The surface that the binder covers combines greasy and charged patches. Target residues Phe27, Ile71, Val72 and Phe89 offer hydrophobic contact, Asp42 and Asp70 supply negative charge, and Arg53 supplies positive charge. The target is a nucleotidyltransferase domain protein from Acididesulfobacillus acetoxydans, and the binder is a nanobody that meets it through its three variable loops, CDR1, CDR2 and CDR3. Every structure and every binding outcome described here is a computed prediction, not a laboratory measurement. Residues are numbered sequentially along each chain, so nanobody numbers may differ from those of standard antibody schemes. Each design alters the working design, which is the best one found up to that point.

Target sequence: MLAFEAEIADITRQIGERFNPEQVYLFGSCAKGWAHSRSDIDLCIIMPTRDKRVLVRDMLLELNYERDVDIVVYTPEEWSKHSQDPSTFANVIRRTGVKLRG

Starting binder sequence: QVQLQESGGGLVQPGGSLRLSCAASGRATSLTTMGWFRQAPGKGREFVASILRIVGRTDYTDSVKGRFTISRDNAKNTMYLQMNNLKPEDTATYYCARNDYFSEDPSPENYDHWGQGTQVTVSS

A model of the two together, with the target as the first chain:
């Protein structure tokens, strides 16, 4: 059972509605069941963008959330390339994360 | 705001060791990556090593693997680079850098915050 399921489901719904990403993964302590009361929600978003930093900023400003949320973004091309390469962080997310959308 | 301050540089003989420190201020997230870059005269900044906060994942450029070790002390908000078996080719200004947005690409363009640099000189 995922920690903070209602909060995670709500932010995932908002991300889907406002940004329509191809895929979303939960990773980090919440995905591993190691979360404590002050743990961040760590999300990996796969969607097209010319500027990942701007997209992350826009998401953090536009979404409603109480708990700290950390976001990493991969474009679909980057995700396809990196998630299959064991030397990347994307591969760690694919292997150990929980897919929430896509 | 994020401020980074390097220390520990100096002059050493080939085969010697130095330990660089980077004292950081400002709040870190789980995706914060701290890194070391170096720049020899007339060259661009070259990636040396990095450490990702969330899992402690480290990466190194090939020429330093087995000789350099990156580490961190979260209680002191300080990152270290232990440099062993130093060679003349390691001579450079070493910079501490921080990226809060994580990227698989270790390029300097992906780092938002930089220290002032500390000189490491390995005499031939």
């Amino acid at each position: 059972m995922l920690a903070f399921e209602a909060e995670i489901a709500d932010i995932t719904r908002q991300i889907g509605e406002r940004f329509n990403p191809e895929q979303v993964y939960l990773f980090g302590s919440c995905a591993k069941g190691w979360a404590h009361s002050r743990s961040d929600i760590d999300l990996c978003i796969i969607m097209p963008t010319r500027d990942k930093r701007v997209l992350v900023r826009d998401m953090l400003l536009e979404l409603n959330y109480e708990r700290d949320v950390d976001i990493v973004v991969y474009t679909p091309e980057e995700w396809s390339k990196h998630s299959q390469d064991p030397s990347t962080f994307a591969n760690v997310i694919r292997r150990t994360g929980v897919k929430l959308r896509g | 705001q994020v401020q980074l301050q390097e220390s520990g540089g100096g002059l050493v003989q080939p085969g010697g060791s130095l330990r660089l420190s980077c004292a950081a201020s400002g709040r870190a997230t789980s995706l914060t990556t701290m890194g070391w870059f170096r720049q020899a005269p007339g060259k661009g900044r070259e990636f040396v090593a990095s450490i990702l906060r969330i899992v402690g994942r480290t990466d190194y450029t090939d020429s330093v693997k087995g000789r350099f070790t990156i580490s961190r002390d979260n209680a002191k908000n300080t990152m270290y680079l232990q440099m062993n078996n130093l060679k003349p080719e390691d001579t450079a200004t070493y910079y501490c850098a921080r990226n809060d947005y994580f990227s698989e690409d270790p390029s300097p363009e992906n780092y938002d915050h930089w220290g002032q640099g500390t000189q490491v000189t390995v005499s031939s």

## Design 1: Glu104Lys

The substitution Glu104Lys, in CDR3 of the binder, is predicted to be a large loss for binding, and the working design is kept. In the working design, the Glu104 side chain hydrogen-bonds to target Tyr74 and to the backbone of target Phe89 and Ala90, and it also touches His82 and Thr88. The model finds no reliable placement for Lys104. Reversing the charge probably disrupts this polar network.

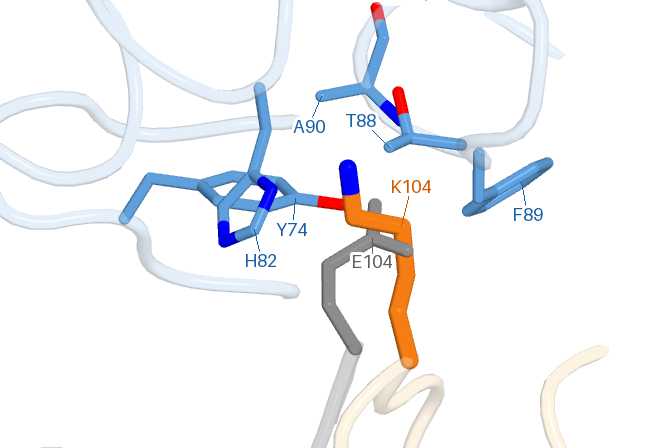
Close-up of Glu104Lys on the binder, laid onto the earlier design's pose, with the old side chain in gray, the new one in orange and target residues Tyr74, His82, Thr88, Phe89 and Ala90 in blue. The close-ups each come from a single predicted structure, whose polar contacts are dashed; the text goes by what most predictions agree on, which may be fewer bonds.

## Design 2: Tyr101Phe

If Tyr101Phe is made in CDR3, the binder is predicted to bind the target equally well, so the working design does not change. Tyr101 lies against target residues Arg53 and Val56, and Phe101 keeps both contacts. The substitution removes only a hydroxyl group, which has no recorded hydrogen bond to the target. The aromatic ring therefore seems to be the part that matters here.

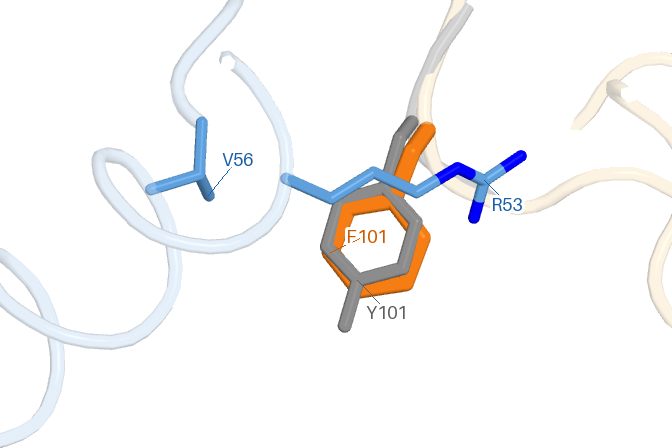
Close-up of Tyr101Phe on the binder, with target residues Arg53 and Val56.

## Design 3: Ser30Asn

Versus the working design, Ser30Asn in CDR1 is predicted to bind equally well, and it is not carried forward. Ser30 hydrogen-bonds to target Asp42 and Asp70, with a further hydrogen bond from its own backbone to Asp70. Asn30 still hydrogen-bonds to both aspartates, adds Asp40, and lies against Asp42 and Asp70. Binder Arg57 also gains contact with target Phe89. One small polar side chain appears able to stand in for another, though the extra contacts bring no predicted gain.

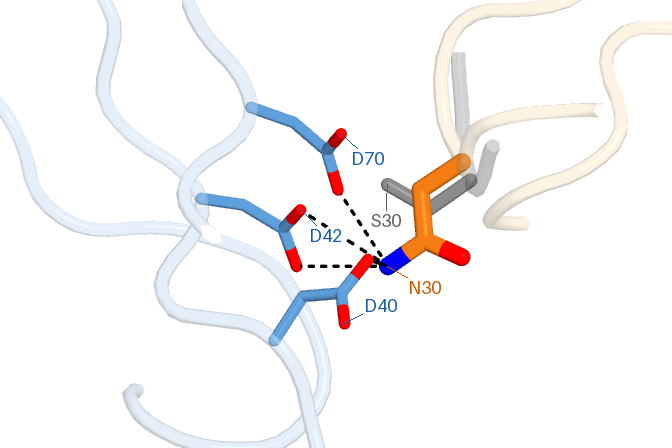
Close-up of Ser30Asn on the binder, with target residues Asp40, Asp42 and Asp70.

## Design 4: Asn110Asp

Grafting Asn110Asp onto the working design is predicted to loosen its grip on the target, so Asn110 stays. This CDR3 residue uses its backbone, not its side chain, to hydrogen-bond to target Arg53. The model gives no dependable position for Asp110. The contacts do not explain the loss, since a negative charge near an arginine might have been expected to help.

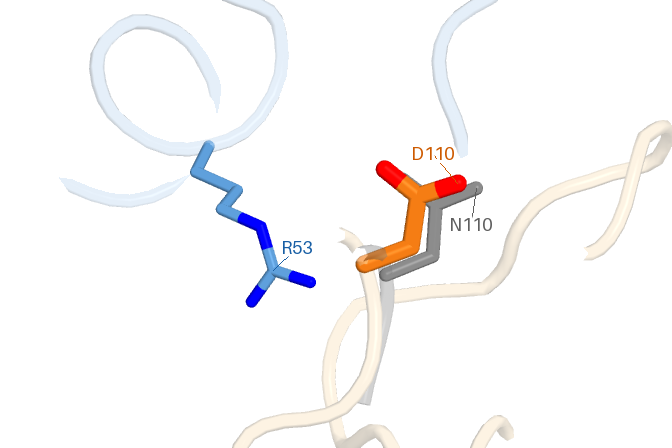
Close-up of Asn110Asp on the binder, with target residue Arg53.

## Design 5: Glu104Asp

The substitution Glu104Asp is predicted to be a large loss for binding, and the working design again stands. It returns to the CDR3 position whose side chain bonds to target Tyr74 and to the backbone of Phe89 and Ala90. Aspartate keeps the negative charge but is one carbon shorter, and the model cannot place it with confidence. Charge alone does not seem to be enough; the length of glutamate probably matters too.

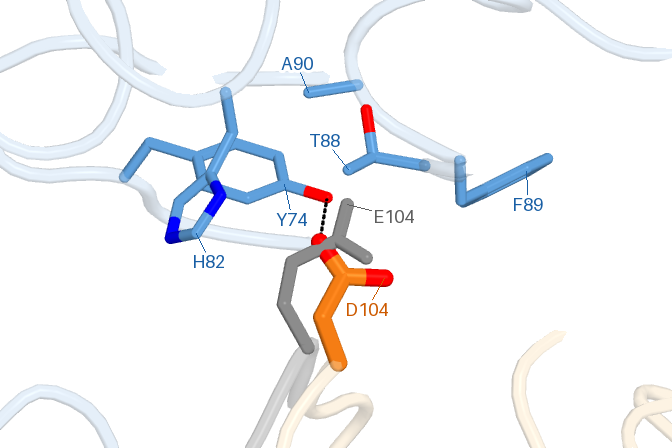
Close-up of Glu104Asp on the binder, with target residues Tyr74, His82, Thr88, Phe89 and Ala90.

## Design 6: Val55Ile

If Val55Ile is made in CDR2, the binder is predicted to bind the target equally well, and Val55 is retained. Val55 has no steady contact with the target, whereas the slightly larger Ile55 reaches Phe89. That added hydrophobic touch is probably too modest to shift the prediction.

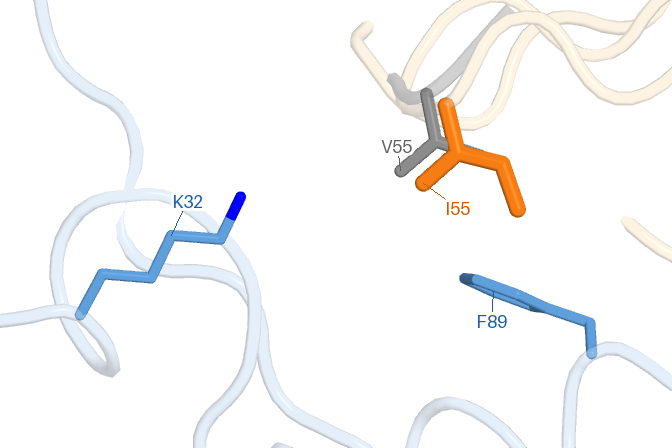
Close-up of Val55Ile on the binder, with target residues Lys32 and Phe89.

## Design 7: Asn99Tyr

Versus the working design, Asn99Tyr in CDR3 is predicted to bind worse, so it is set aside. Asn99 hydrogen-bonds to target Arg53. Tyr99 has no trustworthy modelled position, so its contacts remain unknown. Tyrosine lacks the amide group of asparagine and is much bulkier, and either difference could account for the loss.

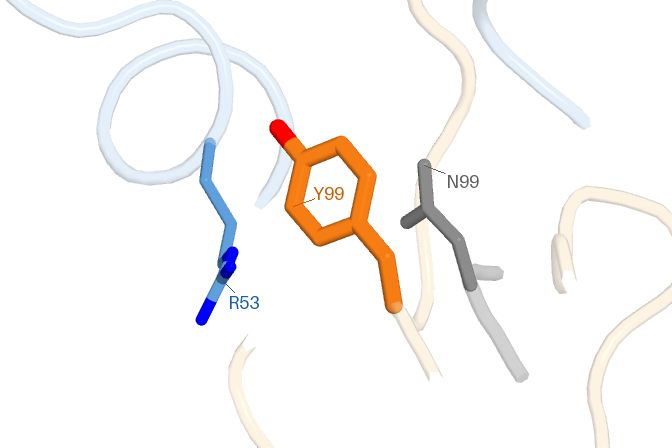
Close-up of Asn99Tyr on the binder, with target residue Arg53.

## Design 8: Phe102Asn

Grafting Phe102Asn onto the working design is predicted to loosen its grip on the target severely, and Phe102 is kept. This CDR3 phenylalanine rests on target Val72 and Phe89, while the model offers no reliable pose for Asn102. Putting a small polar side chain where a large hydrophobic ring had been likely forfeits that greasy contact.

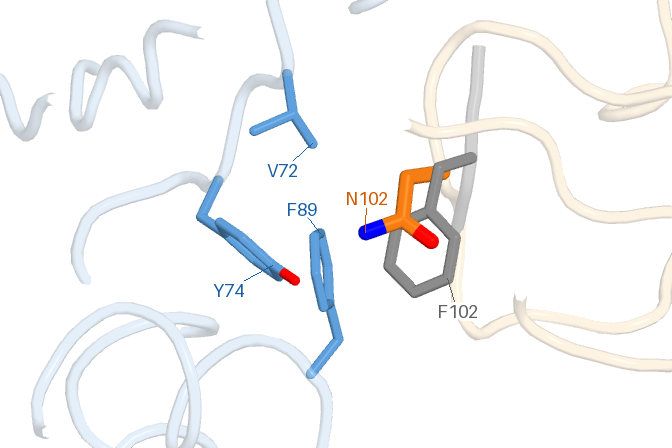
Close-up of Phe102Asn on the binder, with target residues Val72, Tyr74 and Phe89.

## Design 9: Arg57Leu

The substitution Arg57Leu, in CDR2, is predicted to be a gain for binding, and it becomes part of the working design. The Arg57 side chain hydrogen-bonds to the backbone of target Ser87 and touches Thr88. Leu57 gives up that hydrogen bond and lies against Phe89 instead, and binder Leu31 also comes into contact with Phe89. A hydrophobic side chain probably suits this aromatic neighbor better than a charged one.

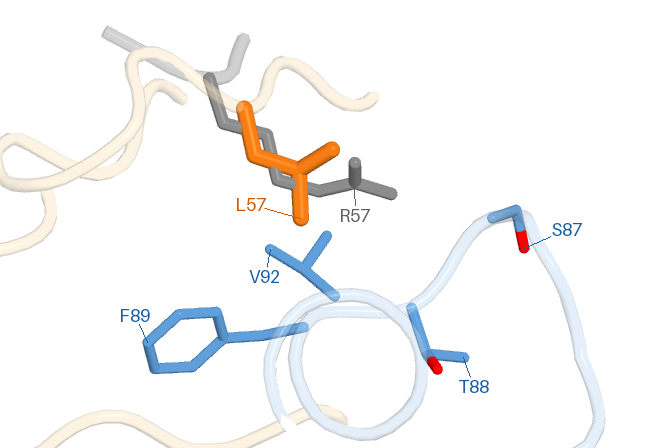
Close-up of Arg57Leu on the binder, with target residues Ser87, Thr88, Phe89 and Val92.

## Design 10: Ser30Tyr

If Ser30Tyr is made in CDR1, the binder is predicted to bind the target far worse, so the working design, now carrying Leu57, is unchanged. Ser30 hydrogen-bonds to target Asp42 and Asp70. Tyr30 merely lies against Asp42, with neither hydrogen bond, and neighboring binder Leu31 loses its contact with Ile71. The tyrosine is probably too bulky for a spot that accepts serine.

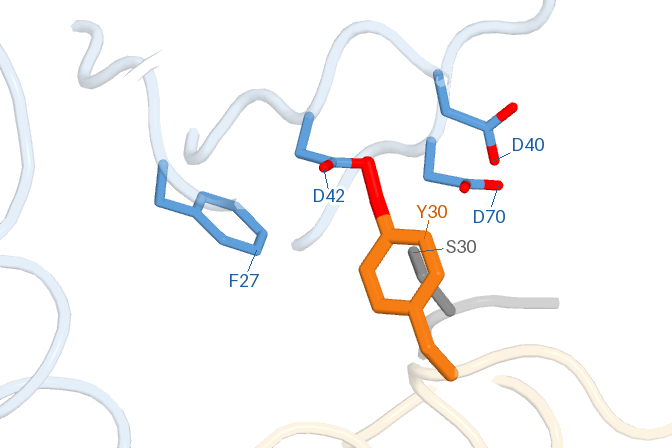
Close-up of Ser30Tyr on the binder, with target residues Phe27, Asp40, Asp42 and Asp70.

## Design 11: Tyr101Phe

Versus the working design, Tyr101Phe is predicted to bind equally well, and Tyr101 remains. The same substitution is tried here beside Leu57 instead of Arg57. Phe101 again keeps contact with target Arg53 and Val56, and now also touches target Lys52. As before, the hydroxyl appears dispensable.

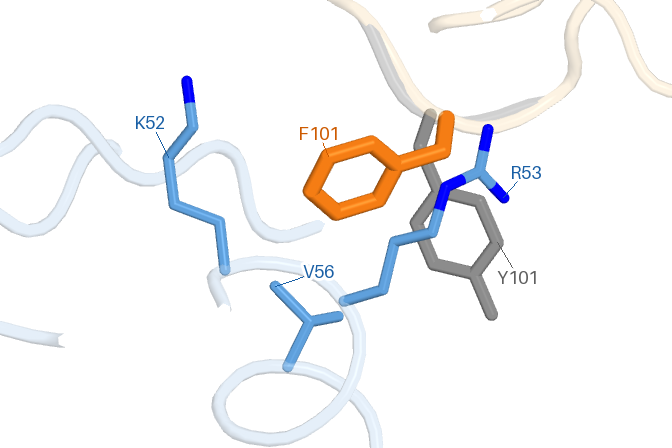
Close-up of Tyr101Phe on the binder, with target residues Lys52, Arg53 and Val56.

## Design 12: Leu52Phe

Grafting Leu52Phe onto the working design is predicted to loosen its grip on the target severely, and Leu52 is retained. This CDR2 leucine lies against target Phe89. Phe52 is also hydrophobic, yet the model cannot settle on a position for it. Since greasy character is preserved, the larger, rigid ring is the likelier problem.

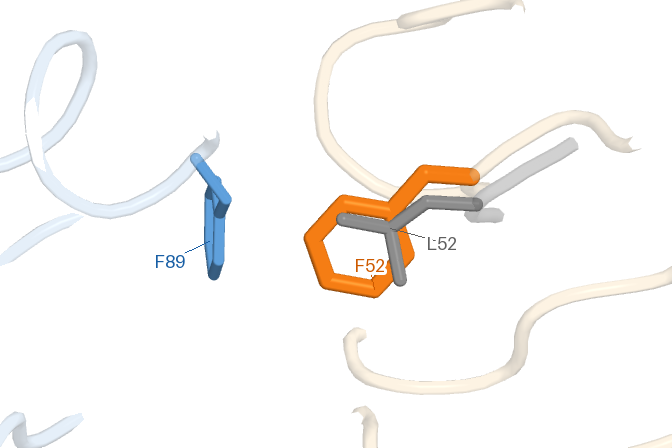
Close-up of Leu52Phe on the binder, with target residue Phe89.

## Design 13: Leu31Tyr

The substitution Leu31Tyr, in CDR1, is predicted to be a large loss for binding, and it is not adopted. Leu31 touches target Phe27, Asp70, Ile71, Val72 and Phe89, a mostly hydrophobic set. Tyr31 has no confidently modelled pose. Its extra bulk and its polar hydroxyl may both fit poorly among these neighbors.

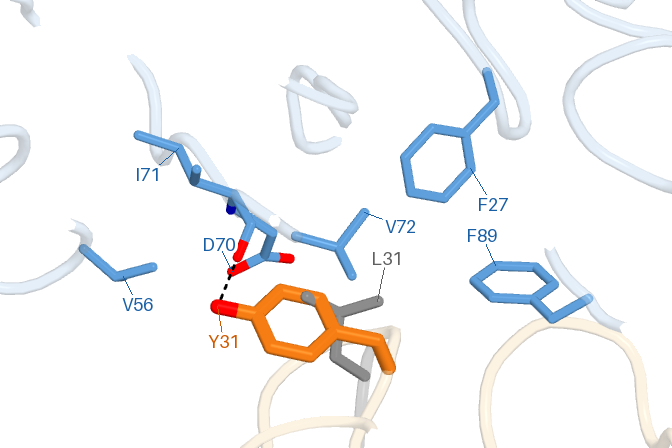
Close-up of Leu31Tyr on the binder, with target residues Phe27, Val56, Asp70, Ile71, Val72 and Phe89.

## Design 14: Leu52His

If Leu52His is made in CDR2, the binder is predicted to bind the target worse, leaving the working design as it was. His52 still touches target Phe89, as Leu52 does, but contacts nearby fall away: binder Leu31 loses Ile71, and binder Ile54 loses both Phe27 and Phe89. A more polar ring probably sits less comfortably in this greasy cluster.

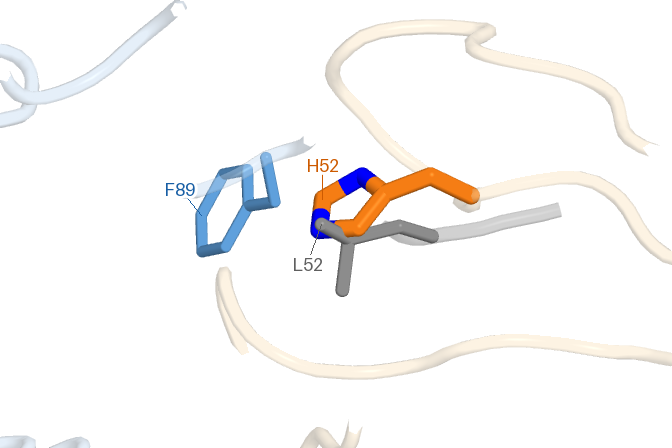
Close-up of Leu52His on the binder, with target residue Phe89.

## Design 15: Leu31Ile

Versus the working design, Leu31Ile in CDR1 is predicted to bind better, and it is carried forward alongside Leu57. Ile31 keeps contact with target Phe27, Asp70 and Val72 but loses Ile71 and Phe89. The shorter contact list does not explain the gain. It shows only that a branched hydrophobic side chain of the same size is well tolerated here.

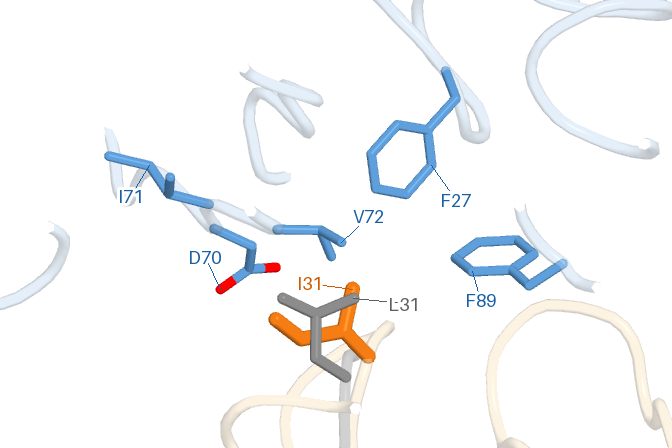
Close-up of Leu31Ile on the binder, with target residues Phe27, Asp70, Ile71, Val72 and Phe89.

## Design 16: Phe102Tyr

Grafting Phe102Tyr onto the working design is predicted to loosen its grip on the target, so Phe102 stays in CDR3. Tyr102 still lies against target Val72 and Phe89. However, binder Glu104 loses its contact with Thr88 and its hydrogen bond to the backbone of Phe89. The added hydroxyl probably disturbs this neighbor.

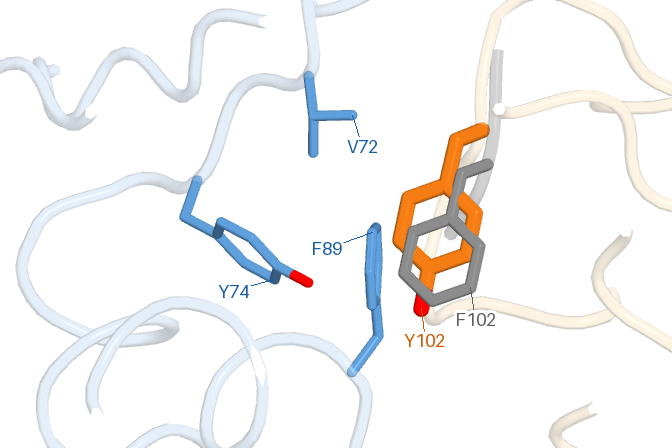
Close-up of Phe102Tyr on the binder, with target residues Val72, Tyr74 and Phe89.

## Design 17: Ile54Phe

The substitution Ile54Phe, in CDR2, is predicted to be a loss for binding, and the working design keeps Ile54. Phe54 retains the contacts with target Phe27 and Phe89 and adds Gly28. In exchange, binder Ile31 loses Val72 and binder Val55 loses Phe89. The larger ring seems to crowd its neighbors, gaining one contact at their expense.

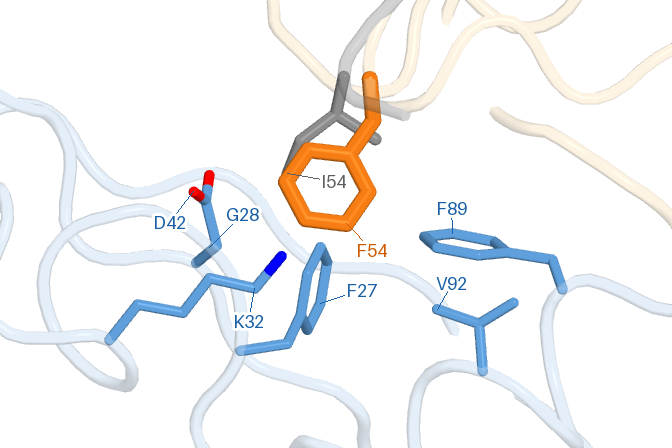
Close-up of Ile54Phe on the binder, with target residues Phe27, Gly28, Lys32, Asp42, Phe89 and Val92.

## Design 18: Val55Tyr

If Val55Tyr is made in CDR2, the binder is predicted to bind the target better, and the working design now carries Ile31, Tyr55 and Leu57. Val55 touches only target Phe89. Tyr55 keeps that contact, adds Lys32 and Val92, and its side chain hydrogen-bonds to the backbone of Gly28. Binder Leu57 trades Thr88 for Val92. Tyrosine's size and its polar hydroxyl together probably let it engage more of the target than valine can.

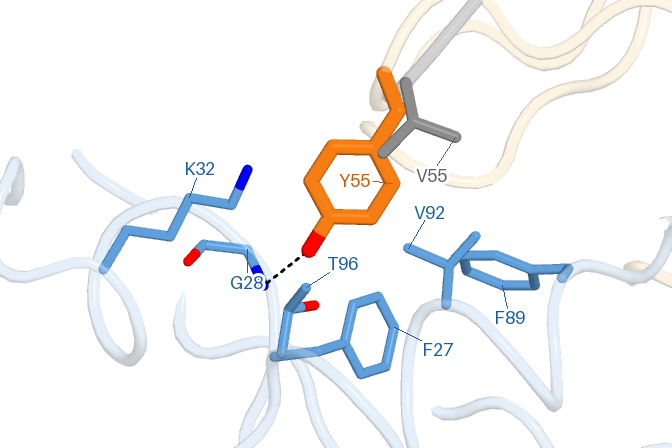
Close-up of Val55Tyr on the binder, with target residues Phe27, Gly28, Lys32, Phe89, Val92 and Thr96.

## Design 19: Ser30Tyr

Versus the working design, Ser30Tyr is predicted to bind far worse, and Ser30 is kept. The substitution is tested here alongside Ile31 and Tyr55. Ser30 hydrogen-bonds to target Asp42 and Asp70, whereas Tyr30 makes only faint contact with them. Bulk again seems to cost the binder its polar link to these aspartates.

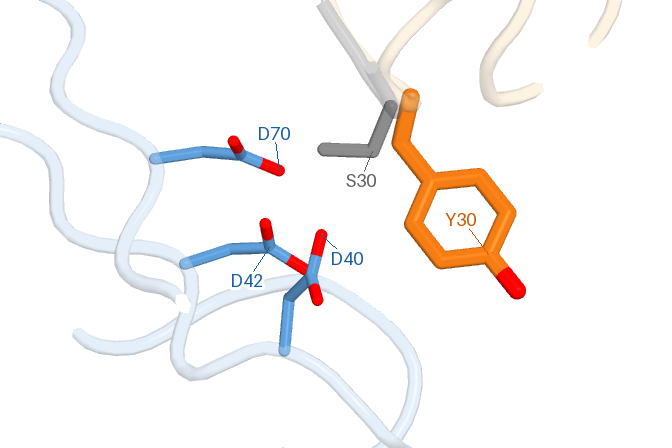
Close-up of Ser30Tyr on the binder, with target residues Asp40, Asp42 and Asp70.

## The final design

The best design overall is the one reached with Val55Tyr. It differs from the starting binder by Leu31Ile, Val55Tyr and Arg57Leu, and it is predicted to bind far better than that starting point.

Final binder sequence: QVQLQESGGGLVQPGGSLRLSCAASGRATSITTMGWFRQAPGKGREFVASILRIYGLTDYTDSVKGRFTISRDNAKNTMYLQMNNLKPEDTATYYCARNDYFSEDPSPENYDHWGQGTQVTVSS

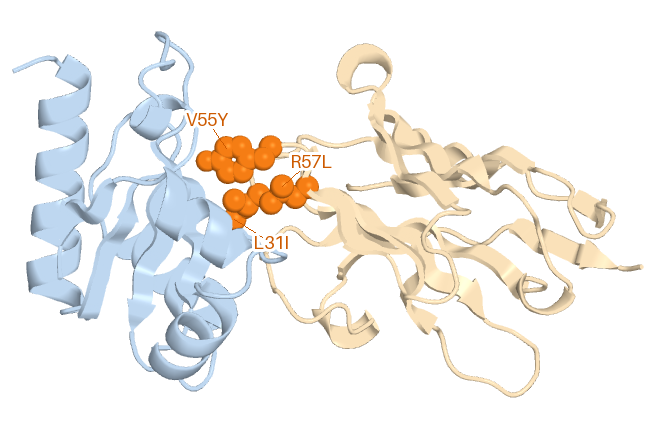
The whole final complex, with the target in pale blue, the binder in pale orange and the side chains that differ from the start, Ile31, Tyr55 and Leu57, as orange spheres.

## What this target wants from a binder

The predictions favor a hydrophobic center flanked by specific polar contacts. Around target Phe27, Val72 and Phe89, they favor isoleucine at binder position 31, leucine at 52, isoleucine at 54, leucine at 57 and phenylalanine at 102. Most of these positions are sensitive to shape as well as greasiness: larger rings at 31, 52 and 54 are all predicted to hurt, as is a hydroxyl added at 102. Position 55 has more room, and there tyrosine is favored, while isoleucine makes no difference.

Among the polar positions, 104 calls for glutamate, since both a shorter acid and a positive charge are predicted to cost a great deal. Position 30, facing target Asp42 and Asp70, suits a small polar side chain such as serine or asparagine, not tyrosine. Near target Arg53, the predictions favor asparagine at 99 and 110, although the reason at 110 is unclear, and an aromatic ring at 101, with or without its hydroxyl. Asp112 forms a salt bridge with Arg53 but is never varied, so its importance is untested.